# Substitutions in a minibinder directed at ribosomal protein uL30

The target, bacterial large ribosomal subunit protein uL30, or a domain of it: MADKQVRVTQVKSSIGSKPKAKGTLRALGLGRIGKTHVLPDTRDVRGMINRVPHLIEVEEIVEGQNG

The starting design, a minibinder of 94 residues: QLHGYDMEAAASRFSDRELERAARRVGGEDLRAALREAASKYDPDIGEFRGTLVDRATGRTYLAELEVFDDELIFAIVRIGSDDAVELVLPLNQ

Here is the predicted structure of the unmutated complex.
């Protein structure tokens, strides 16, 4: 019912990061400073965010919520 | 098409102004030469260069990455021991 979303933005370079962290950024739709992407706020997405919290900023977006 | 370019020719399209600005951020003086070296060492089978480069003007060592992703050429560089990295981005679409 509620469409919970997050906007993720890469704010630091992934230079020197381990391959898994770089792959996580790509799975989030990122890969370089300045990329931004809107994703559903799901368990899988939160798991990816938690692997690279130092490289991204996260903004929660709630649309269509009838409160 | 992710790759098929002469990487040295593609990398030469980064502007001198961007490279000079980046040099000031990372404490280097000749990032054009560093970028040229990274492009010459680019491995098309892996699709990237990752390694250390030495700025010959200052003797400083940098970690550098050059890769193609999402139709962009991305050059990232940071002085060893610093977390103040710079990324330069060049669209590759024609």
């Amino acid at each position: 019912m509620a469409d919970k979303q997050v906007r993720v933005t890469q704010v630091k370079s992934s230079i020197g990061s381990k391959p898994k962290a770089k792959g996580t950024l790509r799975a989030l739709g990122l890969g370089r400073i300045g990329k931004t992407h809107v994703l559903p706020d799901t368990r899988d997405v939160r798991g990816m965010i938690n692997r690279v919290p130092h490289l991204i900023e996260v903004e929660e977006i709630v649309e269509g919520q009838n409160g | 098409q992710l790759h098929g370019y002469d990487m040295e020719a593609a990398a030469s399209r980064f502007s001198d102004r961007e490279l000079e600005r980046a040099a000031r951020r990372v404490g280097g003086e000749d990032l054009r030469a560093a970028l040229r070296e990274a492009a010459s060492k680019y491995d098309p089978d892996i699709g990237e260069f990752r390694g250390t480069l030495v700025d010959r003007a200052t003797g400083r060592t940098y970690l550098a990455e050059l890769e193609v992703f999402d139709d962009e050429l991305i050059f990232a560089i940071v002085r060893i021991g610093s977390d103040d990295a710079v990324e330069l981005v060049l669209p590759l679409n024609q």

The site on the target comprises a loop from K12 to S17 that includes the hydrophobic I15, helical residues P19, K22 and R26, a loop from L30 to I33, and strand residue K35. The starting binder faces this basic surface with a β-sheet bearing acidic and nonpolar side chains.

All structures and binding outcomes here are computed from models of the complex, not measured. Each trial alters the current lead, the best design so far, and its substitutions, always in the binder, are carried forward only if the variant ranks higher.

## Trial 1: R13L and F69N

Binder R13, in the first helix, has no lasting target contact, while F69, in strand 3, rests against target R26. Predicted affinity is essentially unchanged, and the starting design remains the lead. L13 stays clear of the target and N69 only grazes its L30 and G31, suggesting that the aromatic contact is dispensable.

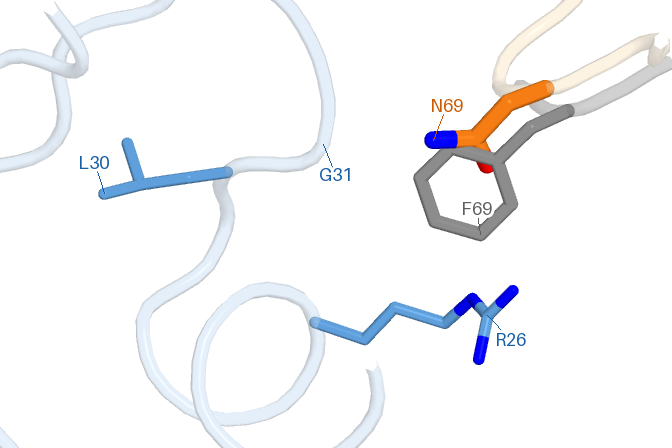
F69N beside target R26, L30 and G31, with the old side chain gray, the new one orange and target residues blue. The close-ups each come from a single predicted structure, whose polar contacts are dashed; the discussion ignores those that don't recur across predictions.

## Trial 2: R50E and E65I

Binder R50 brushes target K22. E65, in strand 3, lies against target I15, hydrogen-bonds to the G16 backbone and forms a salt bridge with K22. The variant ranks far lower. It has no reliable placement on the target, so its contacts are unknown. Isoleucine cannot supply the polar interactions of E65, a plausible cause, although R50E may contribute.

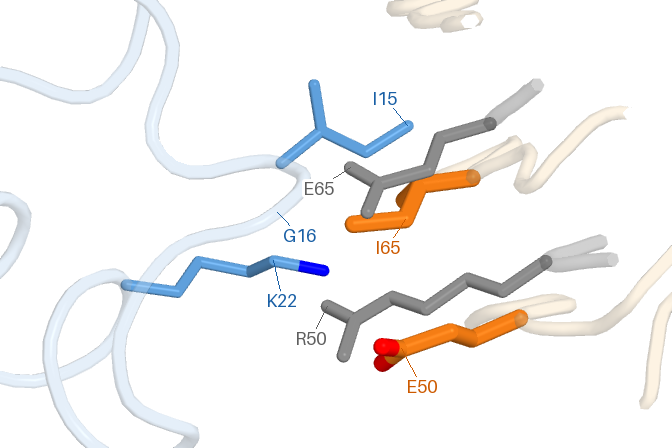
E65I and R50E with target I15, G16 and K22.

## Trial 3: D83F and E87S

Binder loop residue D83 lightly touches target K12. E87, in strand 5, hydrogen-bonds to target S13 and the I33 backbone and nestles among S13, R32 and I33. The pair is predicted to weaken binding greatly, leaving no well-defined complex. Serine is probably too short to link the two target loops, and D83F also removes a negative charge near a lysine.

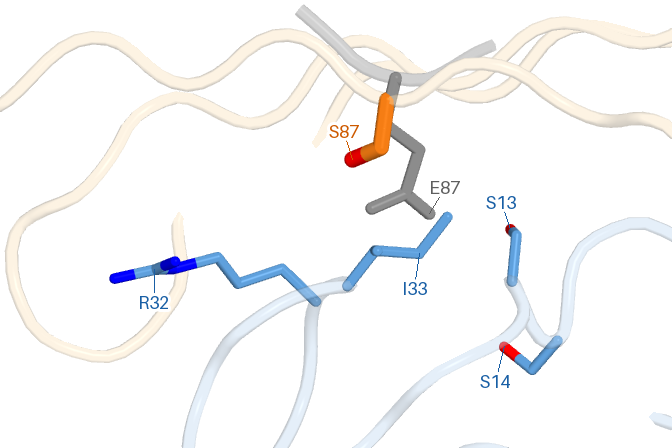
E87S with target S13, S14, R32 and I33.

## Trial 4: R50Q, E67Y, I77F and E87G

Binder R50 and I77 only skim target K22 and I15, respectively. E67 forms a salt bridge with target R26, and E87 spans target S13 and I33. The modelled interface deteriorates severely, and the binder's position becomes uncertain. Losing two carboxylates could explain this, particularly as glycine offers no replacement side chain and tends to destabilize strands.

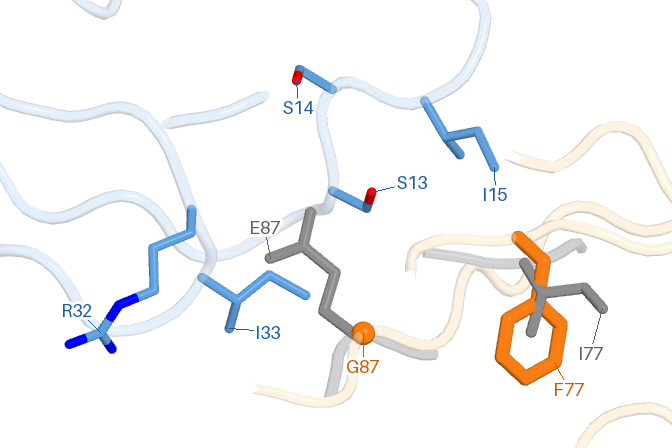
E87G and I77F, overlaid on the earlier design's pose, with target S13, S14, I15, R32 and I33.

## Trial 5: L63I, E65M, F69E and E87R

Binder L63 and E65 both lie against target I15, with E65 also engaging G16 and K22. F69 meets target R26, and E87 bonds to target S13 and I33. Predicted affinity decreases sharply, with no dependable binding geometry. Methionine lacks the charge of E65, and arginine would bring positive charge beside target R32, but the four effects cannot be separated.

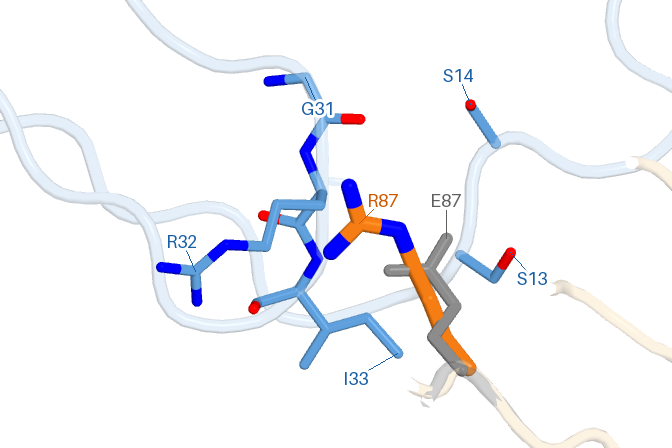
E87R, overlaid on the earlier design's pose, with target S13, S14, G31, R32 and I33.

## Trial 6: E65T, A76R, I77V and A85S

Binder E65 pairs with target K22, and A76, in strand 4, sits against target I15. I77 grazes I15, and A85 grazes both I15 and target S13. This combination ranks far lower and yields no trustworthy complex. Threonine gives up the salt bridge, while arginine may be too large for the space that alanine occupies.

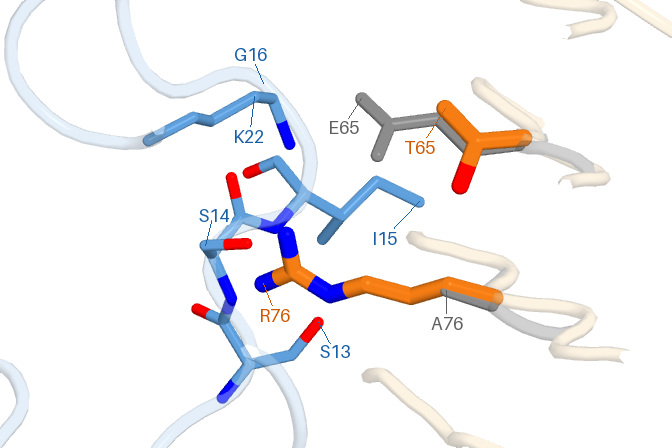
A76R and E65T, overlaid on the earlier design's pose, with target S13, S14, I15, G16 and K22.

## Trial 7: L63M, E65H, E67D and D70N

Binder L63 contacts target I15, while E65, E67 and D70 form salt bridges with target K22, R26 and K35, respectively. These substitutions are predicted to impair binding severely, and the model finds no settled arrangement. Neutralizing two acids and shortening another probably erodes the charge match with the target.

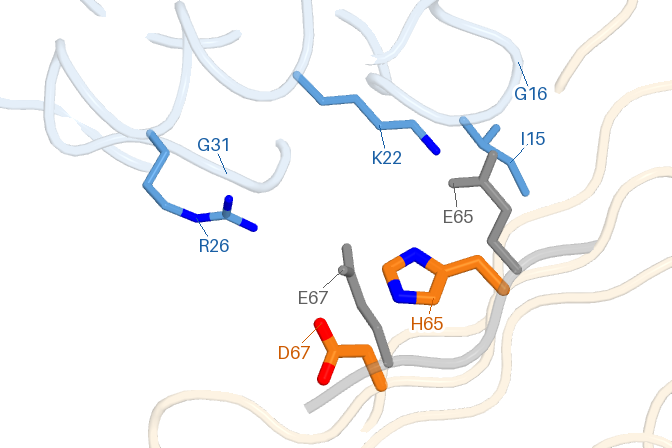
E65H and E67D with target I15, G16, K22, R26 and G31.

## Trial 8: G28I and E48V

Neither binder G28, in a loop, nor E48, in strand 2, contacts the target consistently. The variant ranks higher and becomes the current lead. I28 and V48 make no steady contact either, so the contacts do not explain the gain. Valine favors β-strands and might stabilize the sheet, but neither substitution is tested alone.

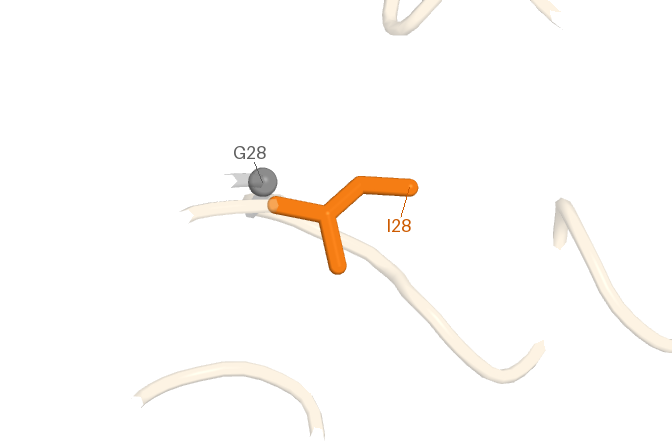
G28I, with no target residue near enough to be drawn.

## Trial 9: L63F and E72L

Binder L63 lies against target I15, and E72, in strand 4, forms a salt bridge with target R32. Predicted affinity decreases steeply, and no reliable complex emerges. Leucine cannot pair with the arginine's charge, and phenylalanine may fit poorly beside I15 despite being hydrophobic.

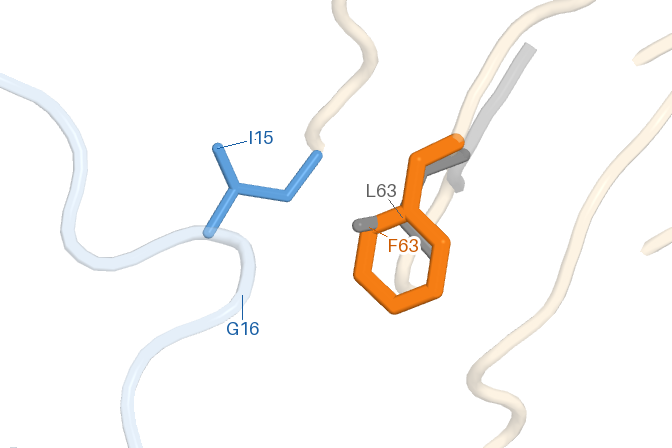
L63F with target I15 and G16.

## Trial 10: A10L, R13L, F49L and F69N

Binder A10 and R13, in the first helix, and F49, in strand 2, have no lasting target contacts; F69 leans on target R26. Together, the substitutions are predicted to strengthen binding, and all four join G28I and E48V in the current lead.

The new leucines do not engage the target, but N69 hydrogen-bonds to the backbone of target L30. The unchanged binder loop residue I46 now rests against target P19 and K22, and its backbone hydrogen-bonds to R26. Since R13L and F69N were neutral in trial 1, the gain seems to depend on A10L, F49L or the substitutions of trial 8, perhaps through repacking that brings this loop to the target helix.

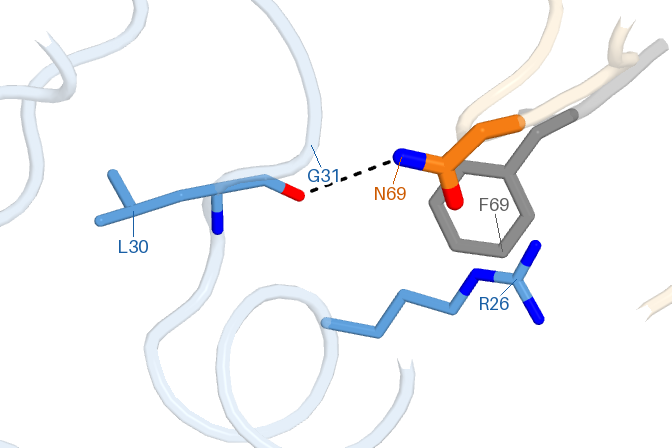
F69N with target R26, L30 and G31.

## Trial 11: I46V, E67D, E72P and A85R

Binder I46 meets target P19, K22 and R26. E67 and E72 pair with target R26 and R32, respectively, and A85 lies at the fringe of the site. The modelled interface deteriorates greatly, with no clear placement of the binder. Proline removes a salt bridge and may distort strand 4, while the shorter valine and aspartate might not reach their partners.

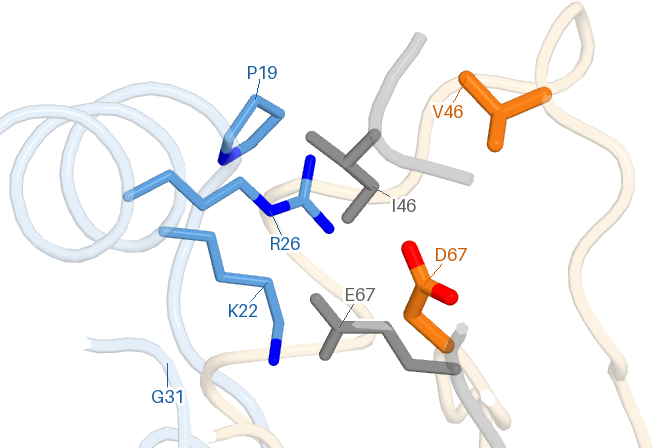
I46V and E67D, overlaid on the earlier design's pose, with target P19, K22, R26 and G31.

## Trial 12: N69S and D70Q

Binder N69 bonds to the target L30 backbone, and the adjacent loop residue D70 pairs with target K35. Predicted affinity decreases drastically, leaving the complex ill-defined. Position 69 has already accommodated both phenylalanine and asparagine, so suspicion falls on the lost charge of D70, though N69S may also matter.

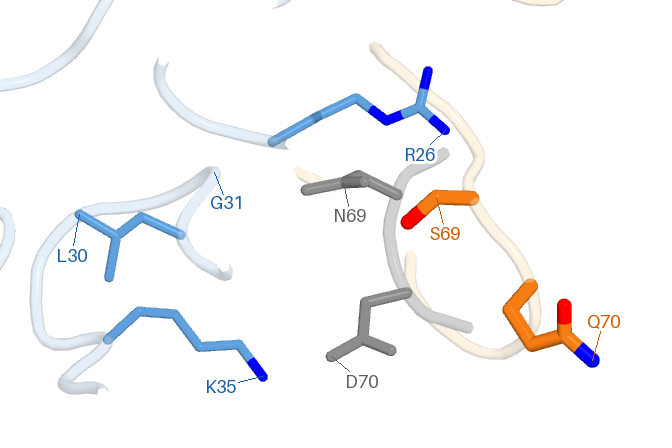
N69S and D70Q with target R26, L30, G31 and K35.

## Trial 13: D6N, D16E, A39P and K41T

Binder D6 in a loop, D16 in helix 2, and A39 and K41 in strand 1 all lack steady target contacts. The variant ranks about level with the current lead, which is retained. The new residues also stay off the interface. A hydrogen bond from binder R50 to the target S17 backbone disappears, suggesting that it contributes little.

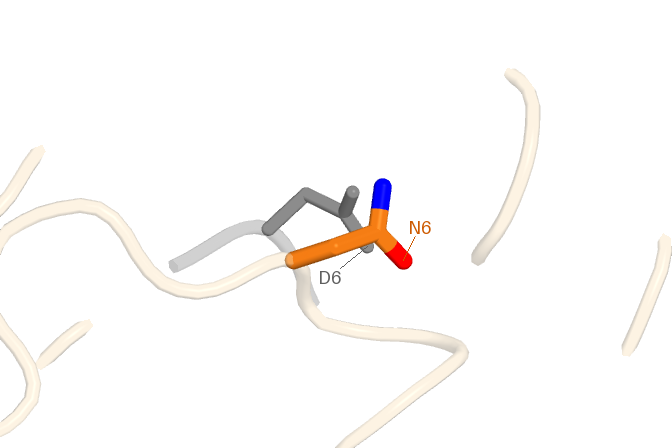
D6N, with no target residue within drawing range.

## Trial 14: A76I and I77V

Binder A76 sits against target I15, which I77 only skims. The pair is predicted to weaken binding greatly, and no credible complex results. As with arginine in trial 6, a larger residue at 76 may crowd I15. Both variants also carry I77V, however, so its effect cannot be excluded.

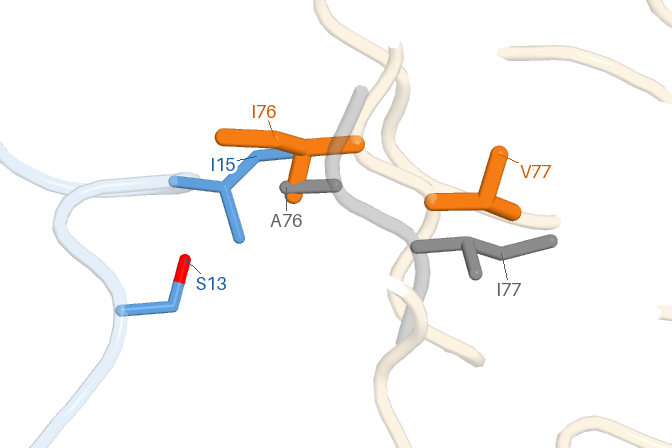
A76I and I77V with target S13 and I15.

## Trial 15: E72D and R79P

Binder E72 pairs with target R32, while R79, further along strand 4, has no regular target contact. The variant ranks lower. D72 preserves the salt bridge and P79 makes no steady contact, so the cost may come from proline disrupting the strand or from poorer geometry of the shorter acid.

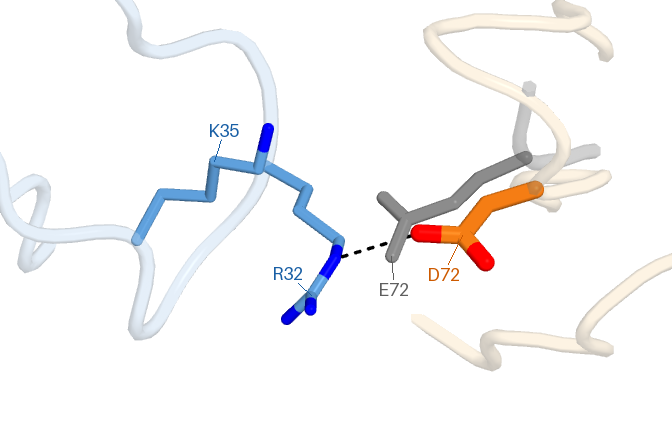
E72D with target R32 and K35.

## Trial 16: R50K and E87R

In the current lead, binder R50 bonds to the target S17 backbone and lies near the like charge of target K22. E87 links target S13 and I33. The modelled interface deteriorates severely, and the binder's placement is unresolved. Given that the R50 bond appeared expendable in trial 13, charge reversal beside target R32 is the likelier cause.

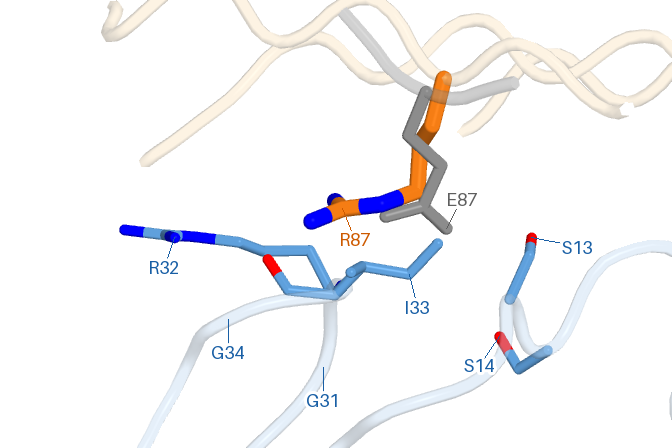
E87R, overlaid on the earlier design's pose, with target S13, S14, G31, R32, I33 and G34.

## Trial 17: A64L, E65W, E67W and E72Q

Binder A64 grazes target I15, while E65, E67 and E72 pair with target K22, R26 and R32, respectively. The set is predicted to impair binding heavily and gives no dependable complex. The substitutions strip negative charge from across the sheet, and the bulky tryptophans may also obstruct close approach.

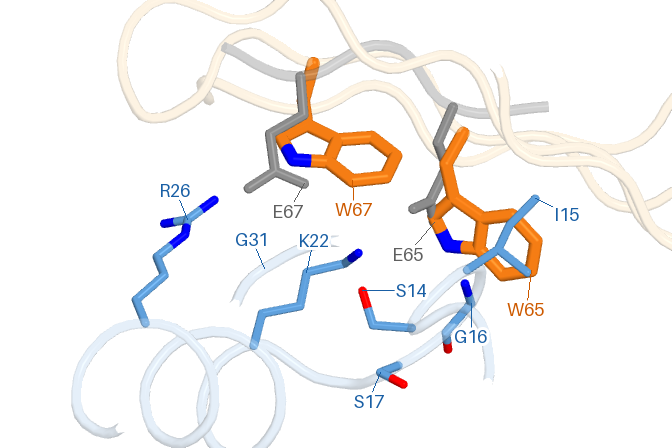
E65W and E67W, overlaid on the earlier design's pose, with target S14, I15, G16, S17, K22, R26 and G31.

## Trial 18: E72V and E87R

Binder E72 and E87 both contact target R32, the former through a salt bridge and the latter while bonding to S13 and I33. The variant ranks far lower, without a reliable binding geometry. Removing one acid and reversing the other's charge would plausibly turn attraction to R32 into repulsion.

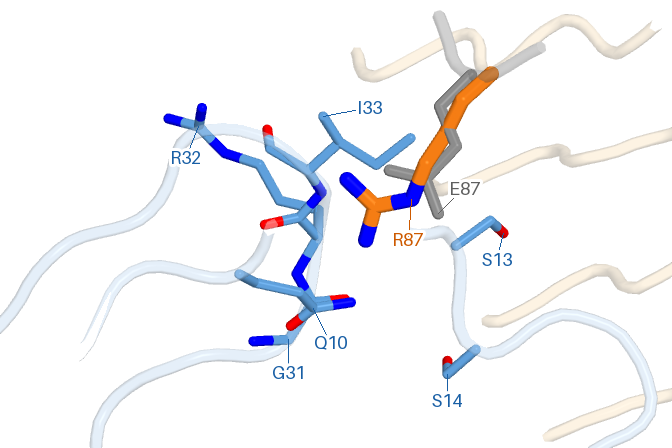
E87R, overlaid on the earlier design's pose, with target Q10, S13, S14, G31, R32 and I33.

## The final design

The best design overall is that of trial 10: QLHGYDMEALASLFSDRELERAARRVGIEDLRAALREAASKYDPDIGVLRGTLVDRATGRTYLAELEVNDDELIFAIVRIGSDDAVELVLPLNQ

It carries A10L, R13L, G28I, E48V, F49L and F69N, ranks far higher than the starting design, and has a confidently predicted interface. In this model, binder V48 also rests against target K22, and binder D83 forms a salt bridge with target K12.

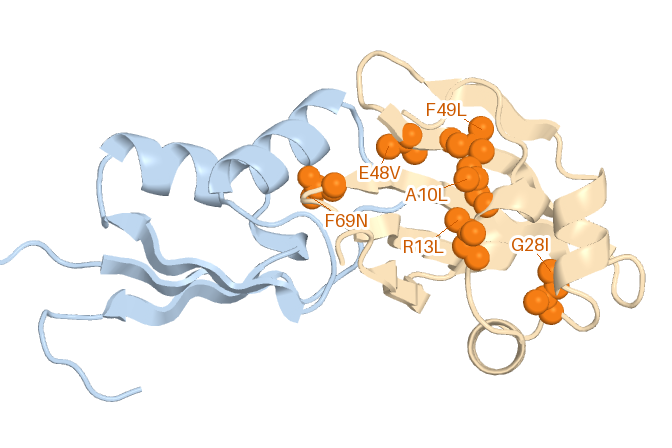
The whole final complex, with the target pale blue, the binder pale orange and side chains that differ from the start as orange spheres.

## What the target asks of a binder

The predictions favor an acidic sheet matched to the target's basic residues: binder E65 opposite K22, E67 opposite R26, D70 opposite K35 and E72 opposite R32, with E87 hydrogen-bonding between the target loops at S13 and I33. Every variant altering one of these acids ranks lower, although each carries other changes too. The case is strongest for glutamate at 65 and 87, where varied replacements all accompany large losses.

Around target I15, the models favor aliphatic side chains at binder L63 and V78 and a small one at A76, while binder I74 lies against target R32. Binder I46 and V48 add nonpolar contact with the target helix, and N69 supplies a hydrogen bond to the target L30 backbone. Both gains involve hydrophobic substitutions at positions that initially lack target contact, so the supporting fold probably matters as well.

The predictions argue against neutralizing or reversing the interface acids, and more tentatively against adding bulk beside target I15 or placing proline in binder strand 4.